An arginine held in a loop between a glycine and a proline was the most distinctive residue of this site, because it offered a binder a long, positively charged side chain beside a largely apolar helix. The target was the methylated-DNA--protein-cysteine methyltransferase of a Rhodospirillaceae bacterium, a member of a family that repairs alkylated DNA by transferring the alkyl group to one of its own cysteines. The binder was a minibinder of 73 residues. Structures and outcomes alike were computed by a structure prediction model; no assay measured binding.

Target sequence: MTEENILSYRDINTPIGSLRLVGNGETLYHLYFSPGNQPKNHTNDWIEEKFSFEGVVEQLKTYFAKQSKSFDIDVYLKGTHFQKLVWEQIRSIPFGETQTYAKLAELIGRPKAVRAVGAAIGANPIPIIIPCHRVIGSNQSLTGFSGGLEKKVYLLRHEGAEIDNGFVLDAKIWAA

Starting binder sequence: MKLDEVIKLHGLDEEPIFKKELPGGITVYEYLAEDQNAKEAYAKIIQDKEGNLTIYFLDEDDKLLRSEYEPAQ

Folding the sequences together gives this model.
């Protein structure tokens, strides 16, 4: 028996619906939006632990209550070096600010890799905590979001953005 | 031909920008690439269980620029 091979999960309710936290009970590996976002066979290997992730749950509660603007959560990110560079850059985008895909490509030293940056953002295993919702098109369009655009709109509005017809009005672009 | 030899042959970065293992021993890789006919290019390499490689060179809109097949050994 190996505890390292068995992940646990906990579901919580939030203003954007049910979220599933997956990891070893302390370190967060994945965050899934429910329904439509859960991989088919992943739950076969996960054990429900209703009281796990206490620090993560408390921080999500304070975030949605507008009582905190940042997260201090241990995460485990599995991916290529390129993906991790992108995710680490995104993690630095402040609450209430945004960044463009093209600028992120520049910041990681790969200005020609805008499409690849977009793909890495779509592969973000821990949305909200790694705030991929803060990444928008150069024309301020929302483009996409793994949990659906309605959740991206909610998160951006929660952080103070004004959104109309799929565009962020007067977007505050982070001057990294 | 082995993956590392294909990477060297086409001047790709040694580190992929994407990697995913699929059922049946299939692995998908993506690498940044350069192509005279595209502003941004990447190589999608599909390795099957036997080590055969199918290589797709794509532009930023995922339009196929060319493809190659390299059997294992």
């Amino acid at each position: 028996m190996t505890e390292e091979n068995i992940l646990s999960y906990r579901d919580i309710n939030t203003p954007i619906g049910s979220l599933r936290l997956v990891g070893n009970g302390e370190t967060l590996y994945h965050l899934y939006f429910s329904p439509g976002n859960q991989p088919k066979n992943h739950t076969n290997d996960w054990i429900e632990e209703k009281f796990s992730f206490e620090g993560v749950v408390e921080q999500l509660k304070t975030y949605f209550a507008k009582q905190s603007k940042s997260f201090d959560i241990d995460v485990y990110l599995k991916g290529t070096h390129f993906q991790k560079l992108v995710w680490e850059q995104i993690r630095s985008i402040p609450f209430g600010e945004t960044q463009t895909y093209a600028k992120l490509a520049e910041l990681i030293g790969r200005p020609k890799a805008v499409r690849a940056v977009g793909a890495a953002i779509g592969a973000n295993p821990i949305p909200i905590i790694i705030p991929c919702h803060r990444v928008i098109g150069s024309n301020q369009s929302l483009t996409g979001f793994s949990g659906g655009l309605e959740k991206k709109v909610y998160l951006l509005r929660h952080e103070g953005a004004e959104i109309d017809n799929g565009f962020v009005l007067d977007a505050k672009i982070w001057a990294a | 031909m082995k993956l590392d030899e294909v990477i060297k042959l086409h001047g790709l970065d040694e580190e992929p920008i994407f990697k995913k293992e699929l059922p049946g021993g299939i692995t998908v890789y993506e690498y940044l690439a350069e192509d005279q006919n595209a502003k941004e290019a990447y190589a999608k390499i599909i390795q099957d269980k036997e080590g055969n490689l199918t290589i797709y060179f794509l532009d930023e809109d995922d339009k196929l620029l060319r493809s190659e097949y390299e059997p294992a050994q």

The distinctive arginine was the target's R110. In the starting model, binder D13 formed a salt bridge with it, and binder L32 packed against R110 and A113. Binder I17 made a backbone hydrogen bond to the target's T80 and packed on F82, at the start of a helix. Elsewhere, binder E40 packed on the target's K112, and binder D62 formed a salt bridge with R115. This design served as the first template. Each candidate below was compared with the template current at the time.

The first candidate carried I17Y, on the binder's first strand. Computed binding went down. I17 had paired its backbone with the target's T80 and packed on F82; Y17 lost the backbone bond but reached F82, A116 and A119. The pose shifted, binder E15 gained a hydrogen bond to the backbone of H81, and binder L32 gained packing on F82 and A116. The contacts did not clearly explain the result, since the larger aromatic ring touched more of the target. I17 was retained.

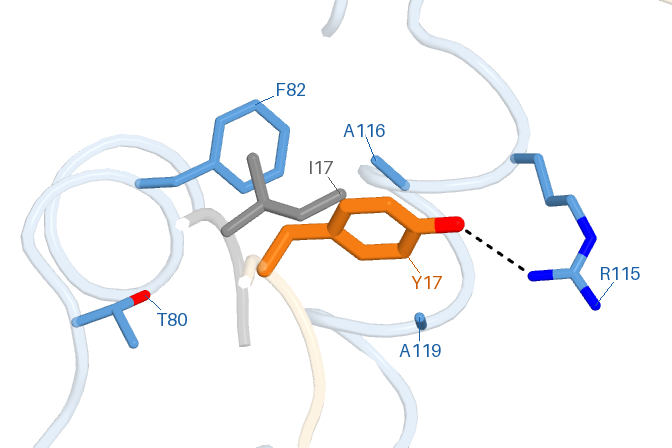
Close-up of I17Y, with the old side chain in gray, the new one in orange, and the target's T80, F82, R115, A116 and A119 in blue. Dashes in these pictures mark polar contacts in a single prediction; the text goes by what most predictions agree on, which may be fewer bonds.

The next candidate carried A41Y, on the binder's third strand. It was predicted to be beneficial, and Y41 entered the template. A41 had made no steady contact, whereas Y41 formed a hydrogen bond with the target's R110 and packed on K112 and A113. In the shifted pose, binder A33 gained a backbone hydrogen bond to R110, while Q36 packed on R110 and bonded to the backbone of G109. The likely reason was that tyrosine supplied both an aromatic surface and a polar group where alanine had supplied little of either.

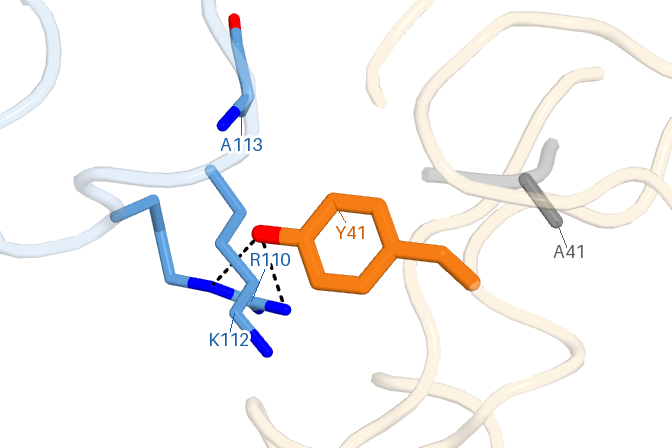
Close-up of A41Y with the target's R110, K112 and A113.

D61N, in a binder loop, was then tested on the Y41 template. The calculation strongly disfavored it. D61 had made no steady contact, and N61 came only marginally near the target's R115. Two hydrogen bonds disappeared elsewhere: Q36 to the backbone of G109, and Y41 to R110. Removing a negative charge near a positively charged part of the target may have contributed, although no direct contact of D61 showed this. D61 stayed.

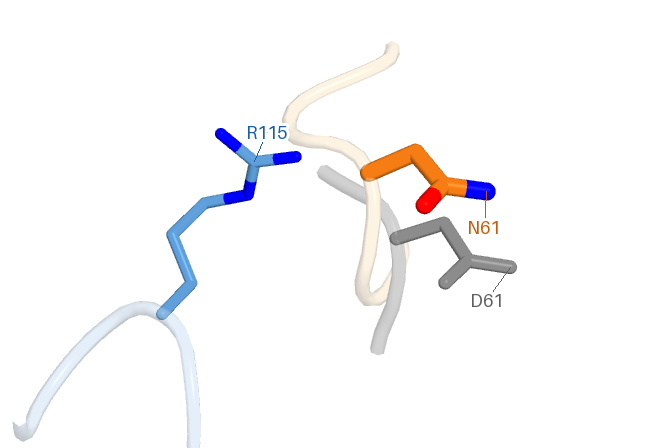
Close-up of D61N with the target's R115.

Another candidate combined I17Y, L22E and D61N. Computed binding went down, and the template was unchanged. Y17 again packed on the target's F82, A116 and A119, this time with a hydrogen bond to R115, but the backbone bond to T80 was absent. Neither E22 nor N61 made a steady contact. Binder Y41 lost its hydrogen bond to R110, and Y42 exchanged packing on A116 for a hydrogen bond to the backbone of R115. The three mutations could not be separated, though D61N had also been disfavored alone.

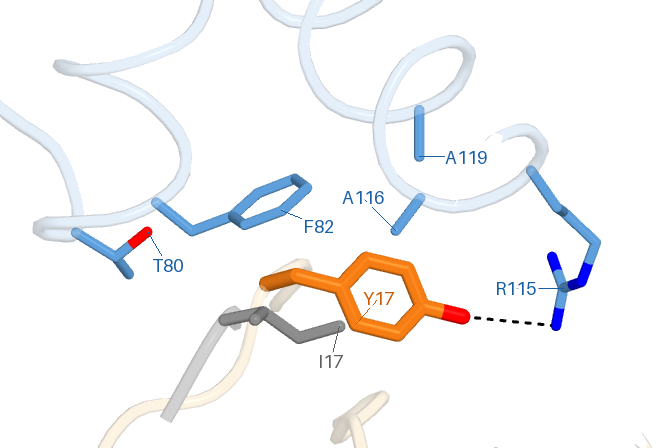
Close-up of I17Y, from the candidate that also carried L22E and D61N, with the target's T80, F82, R115, A116 and A119.

I17Y was next joined by L32A and D62Q. This set was predicted to be strongly deleterious, so none of it was kept. In the template, L32 packed on the target's R110 and A113, and D62 paired its charge with R115. The model gave the candidate no reliable placement, so no new contacts could be read. Alanine offers less apolar surface than leucine, and glutamine lacks aspartate's charge; either loss may have mattered, but neither was isolated.

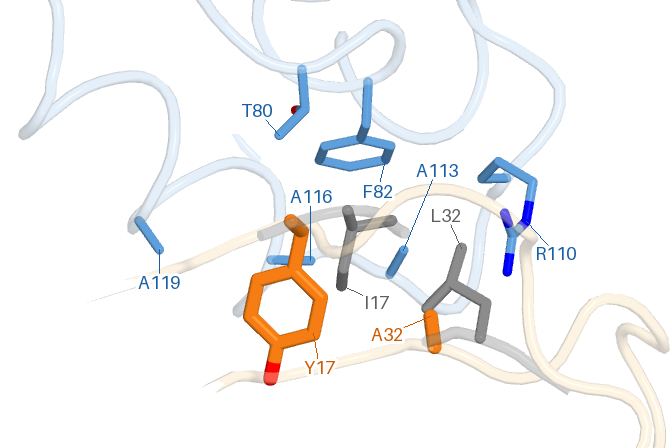
Close-up of I17Y and L32A with the target's T80, F82, R110, A113, A116 and A119.

I17A, A33E and Q36N formed the following candidate, which the calculation disfavored. The template therefore kept I17, A33 and Q36. A17 preserved the backbone bond to the target's T80 and some packing on F82, and E33 preserved the backbone bond to R110. N36 kept the contacts of Q36 with G109, R110 and K112, and added a side-chain hydrogen bond to R110. Binder L32 moved its packing from A113 to F82. The smaller apolar surface of A17 was a possible cause, but the combination left this unproven.

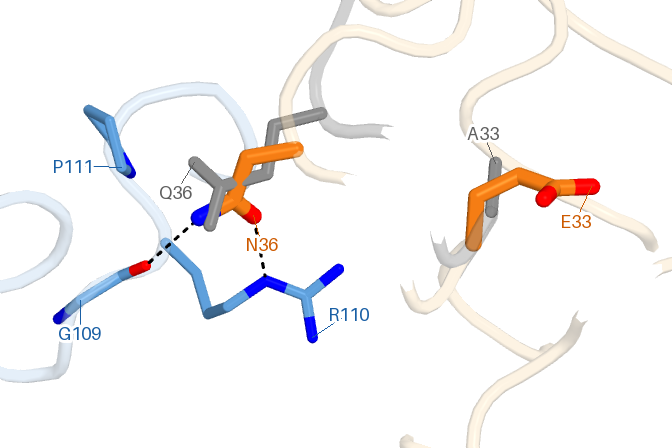
Close-up of Q36N and A33E with the target's G109, R110 and P111.

F18D, on the first strand beside I17, was tried alone. It was predicted to be neutral, and F18 remained in the template. F18 had only grazed the target's T80 and Q83. D18 made a hydrogen bond to Q83, and binder L32 gained packing on F82. The polar replacement suited the polar glutamine, but the new bond brought no computed advantage.

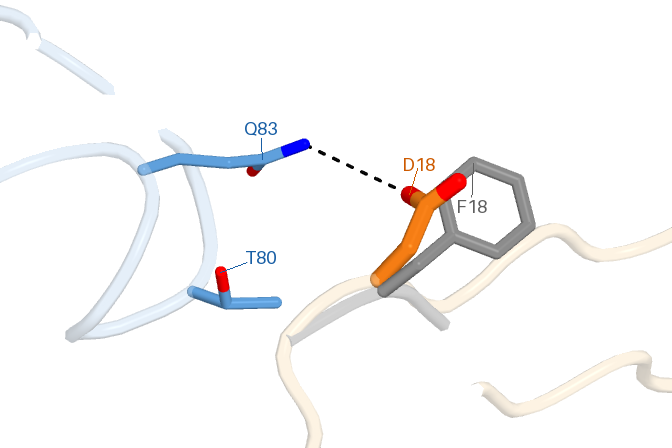
Close-up of F18D with the target's T80 and Q83.

P16L altered the loop just before that strand. Computed binding went down sharply, and P16 was kept. The proline had touched the target's T80 and F82 only lightly, and L16 came with no trustworthy pose. The listed contacts did not explain so large a predicted effect from so slight a contact.

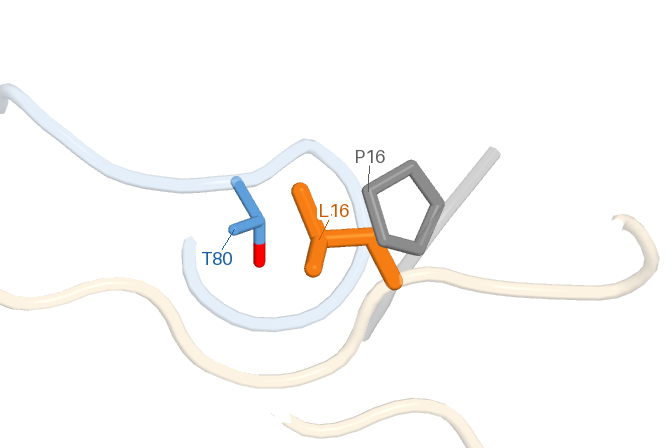
Close-up of P16L with the target's T80.

E15L, Y42N and E60K were introduced together. The calculation strongly disfavored the set, which was not carried forward. In the template, E15 had no steady contact, Y42 packed on the target's A116 and bonded to its backbone, and E60 packed on K112 and formed a salt bridge with it. The candidate's binding pose was too uncertain to interpret. E60K would set two positive charges near each other, a plausible source of repulsion, but its share of the computed loss could not be assigned.

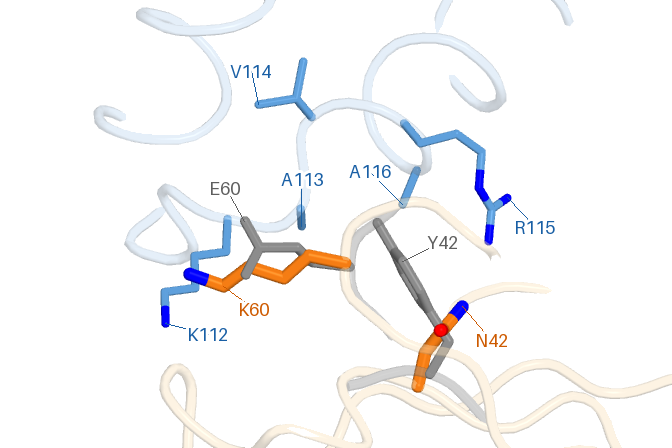
Y42N and E60K laid onto the earlier design's pose, with the target's K112, A113, V114, R115 and A116.

Y42F then changed the third-strand tyrosine alone. It was predicted to be deleterious, and Y42 was retained. F42 still packed on the target's A116, but the hydrogen bond to that residue's backbone was gone. Because the two side chains differ only by a hydroxyl group, loss of its polarity was the likely reason.

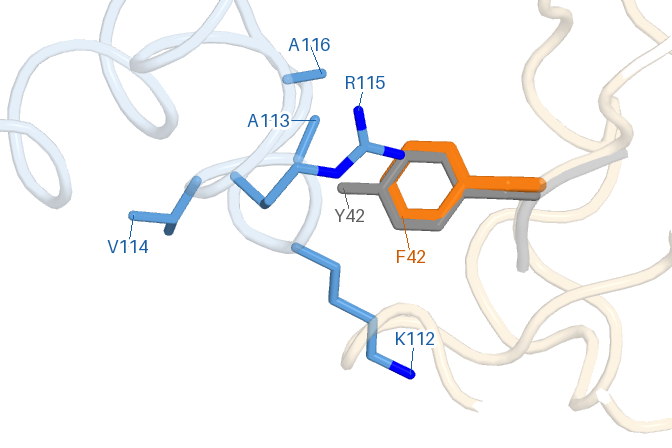
Close-up of Y42F with the target's K112, A113, V114, R115 and A116.

D13E, F18D and L32I were combined in another candidate. Computed binding dropped sharply, leaving the template unchanged. E13 kept the salt bridge with the target's R110, D18 again bonded to Q83, and I32 kept packing on R110 and A113. The visible losses lay elsewhere: A33 gave up its backbone bond to R110, and Q36 its contacts with G109 and R110. F18D had been neutral alone, so the other two mutations, or the combination, were more likely responsible. The contacts did not show why.

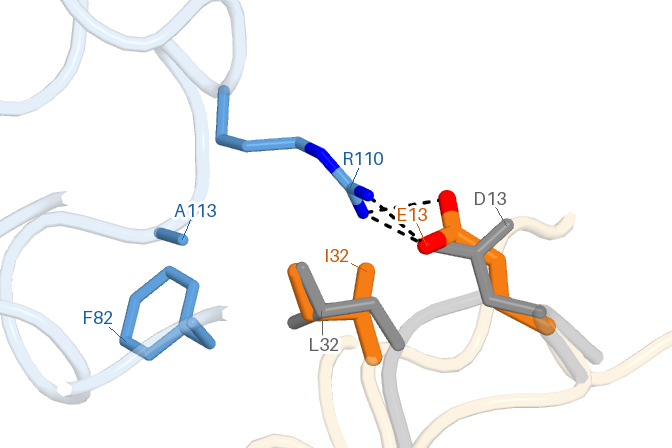
Close-up of L32I and D13E with the target's F82, R110 and A113.

I17Y returned alongside A38V and L58K. This candidate was favored by the calculation, and all three mutations joined Y41 in the template. Y17 lost the backbone bond to the target's T80 but packed on F82, A116 and A119. This time P16 supplied a backbone bond to T80, while E15 packed on T80 and bonded to the backbone of H81. V38 only grazed K112, K58 made no steady contact, and E60 lost its salt bridge with K112. The aromatic ring of Y17 suited the apolar helix surface, but I17Y had been disfavored on the original template, so the computed gain could not be credited to it alone.

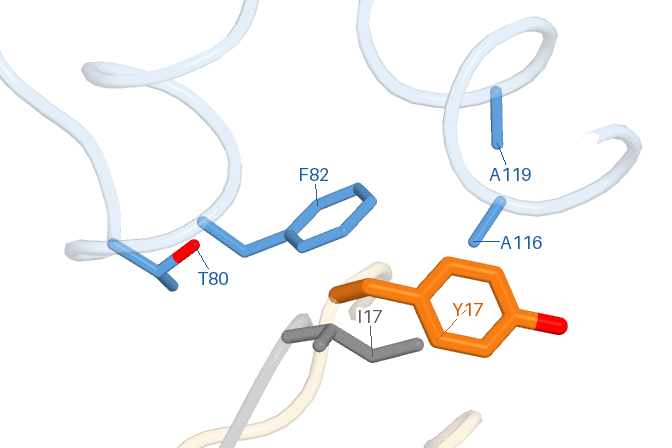
Close-up of I17Y, from the candidate that also carried A38V and L58K, with the target's T80, F82, A116 and A119.

D62E was tested on this new template. Computed binding went down, and D62 stayed. D62 had both packed on the target's R115 and formed a salt bridge with it; E62 kept only the packing. The neighboring D59 and E60 also lost their backbone bonds to R115. The charge was unchanged, so the longer side chain was probably a poorer fit here.

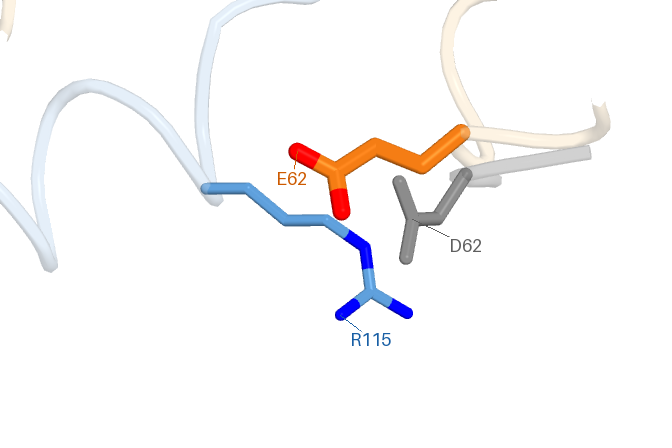
Close-up of D62E with the target's R115.

N37Q, Y42F and E60L made up another candidate. It was predicted to be strongly deleterious, and the template was left as it was. Y42 had by then become a broad contact, bonding to the backbone of the target's K112, V114, R115 and A116 and packing on A113, R115 and A116. E60 packed on K112, and N37 barely met it. No dependable pose emerged for the candidate. Loss of the tyrosine hydroxyl probably contributed, as Y42F had been disfavored alone, but the other shares remained unknown.

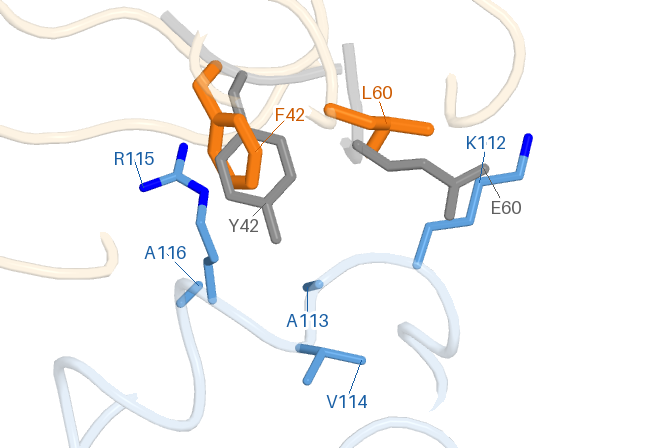
Close-up of Y42F and E60L with the target's K112, A113, V114, R115 and A116.

D13S was examined by itself. The calculation disfavored it heavily, and D13 was kept. D13 had formed the salt bridge with the target's R110; with S13 the model no longer placed the binder with confidence. Serine is polar but uncharged, so loss of the charge pairing was the likely reason.

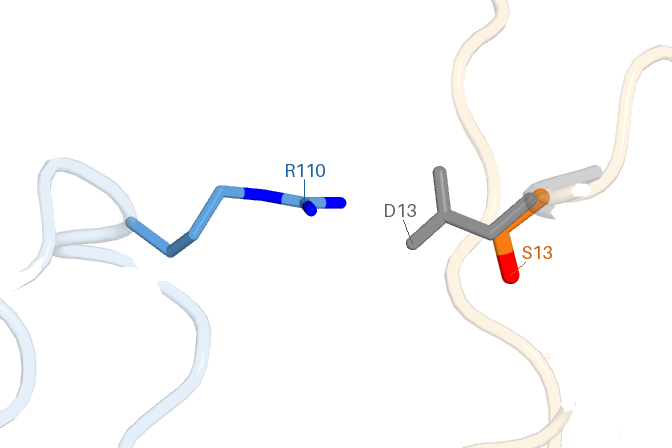
D13S laid onto the earlier design's pose, with the target's R110.

L32S, on the second strand, came next. Computed binding fell steeply, and L32 was retained. The leucine had packed on the target's F82, R110, A113 and A116; S32 touched only A113. The pose shifted, and E15 and P16 lost their contacts with T80 and H81. New contacts from Y17 to R115, D35 to K112 and Q36 to P111 did not compensate in the prediction. A small polar side chain was probably a poor substitute for leucine's apolar bulk.

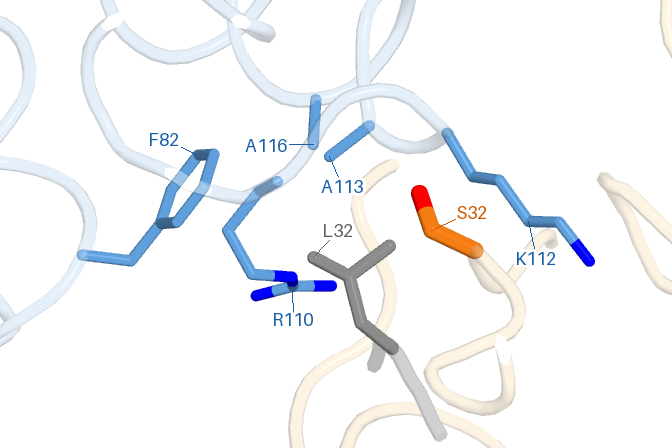
Close-up of L32S with the target's F82, R110, K112, A113 and A116.

P16S, A33V and E60P were then combined. The set was predicted to be strongly deleterious and was not adopted. S16 lost the backbone bond to the target's T80, while V33 kept its own to R110. P60 still packed on K112 but lost its backbone bond to R115, as did D59. Y17 and E30 gained polar contacts with R115. The lost backbone bonds were consistent with the outcome, but no single mutation could be blamed.

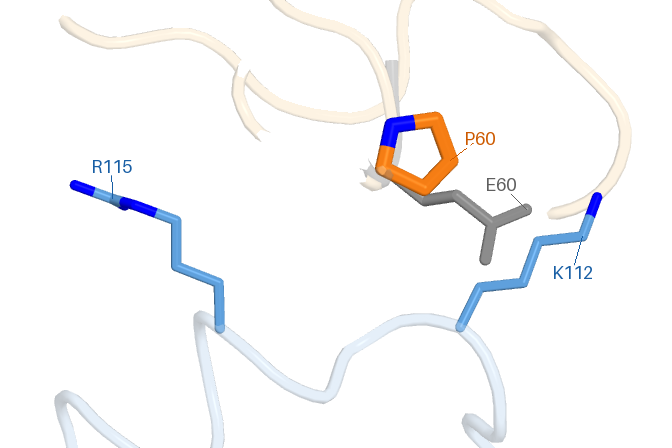
Close-up of E60P with the target's K112 and R115.

D13E, L32F and Q36E were also tested as a set. Computed binding went down by a large margin, and the template stood. E13 kept its salt bridge with the target's R110, and F32 covered the same residues as L32. E36, however, lost every steady contact Q36 had made with G109, R110 and K112. A33 lost its backbone bond to R110, and Y17 its packing on A119. The loss of Q36's contacts was a plausible cause, though not an isolated one.

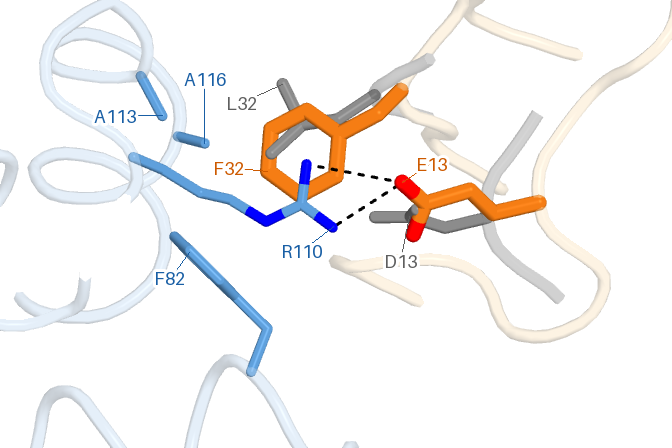
Close-up of L32F and D13E with the target's F82, R110, A113 and A116.

The best design overall was thus the template carrying I17Y, A38V, A41Y and L58K. Its computed binding was far better than that of the starting design, and its interface was predicted with confidence.

Final binder sequence: MKLDEVIKLHGLDEEPYFKKELPGGITVYEYLAEDQNVKEYYAKIIQDKEGNLTIYFKDEDDKLLRSEYEPAQ

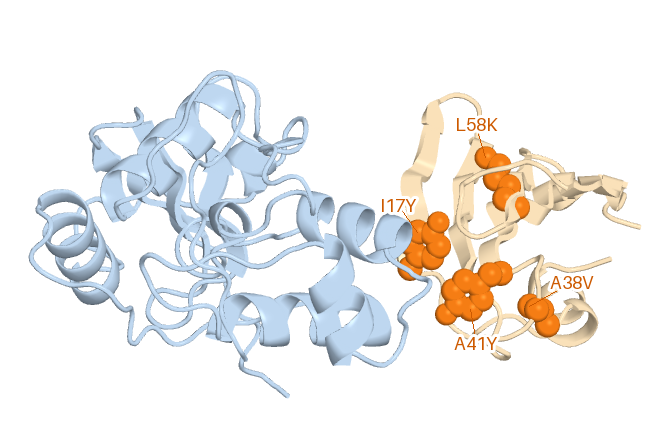
The whole final complex, with the target in pale blue, the binder in pale orange, and the side chains that differ from the start as orange spheres.

Taken together, the predictions favored a binder that met the target's positive charges with well-placed acids and covered its apolar helix with bulky side chains. For R110, they favored aspartate at binder position 13; serine was strongly disfavored, and glutamate appeared only in disfavored combinations despite keeping the salt bridge. Tyrosine at 41 was favored alone, and glutamine at 36 added contacts around the same arginine. For R115, aspartate at 62 was preferred to glutamate.

Against F82, A113 and A116, leucine at 32 was the safest choice: serine was strongly disfavored alone, while alanine, isoleucine and phenylalanine were tried only in disfavored sets. Tyrosine at 42 appeared to need both its ring and its hydroxyl. Tyrosine at 17 was favored only in the company of A38V and L58K on the Y41 template, so its value seemed to depend on context. Position 18 tolerated a change from phenylalanine to aspartate.

The predictions also advised keeping proline at 16 and aspartate at 61, although direct contacts explained neither preference well. Glutamate at 60 was best left in place, with the caution that its replacements were never tested alone. The changes to avoid were those that removed negative charge facing the arginines, or apolar bulk facing the helix.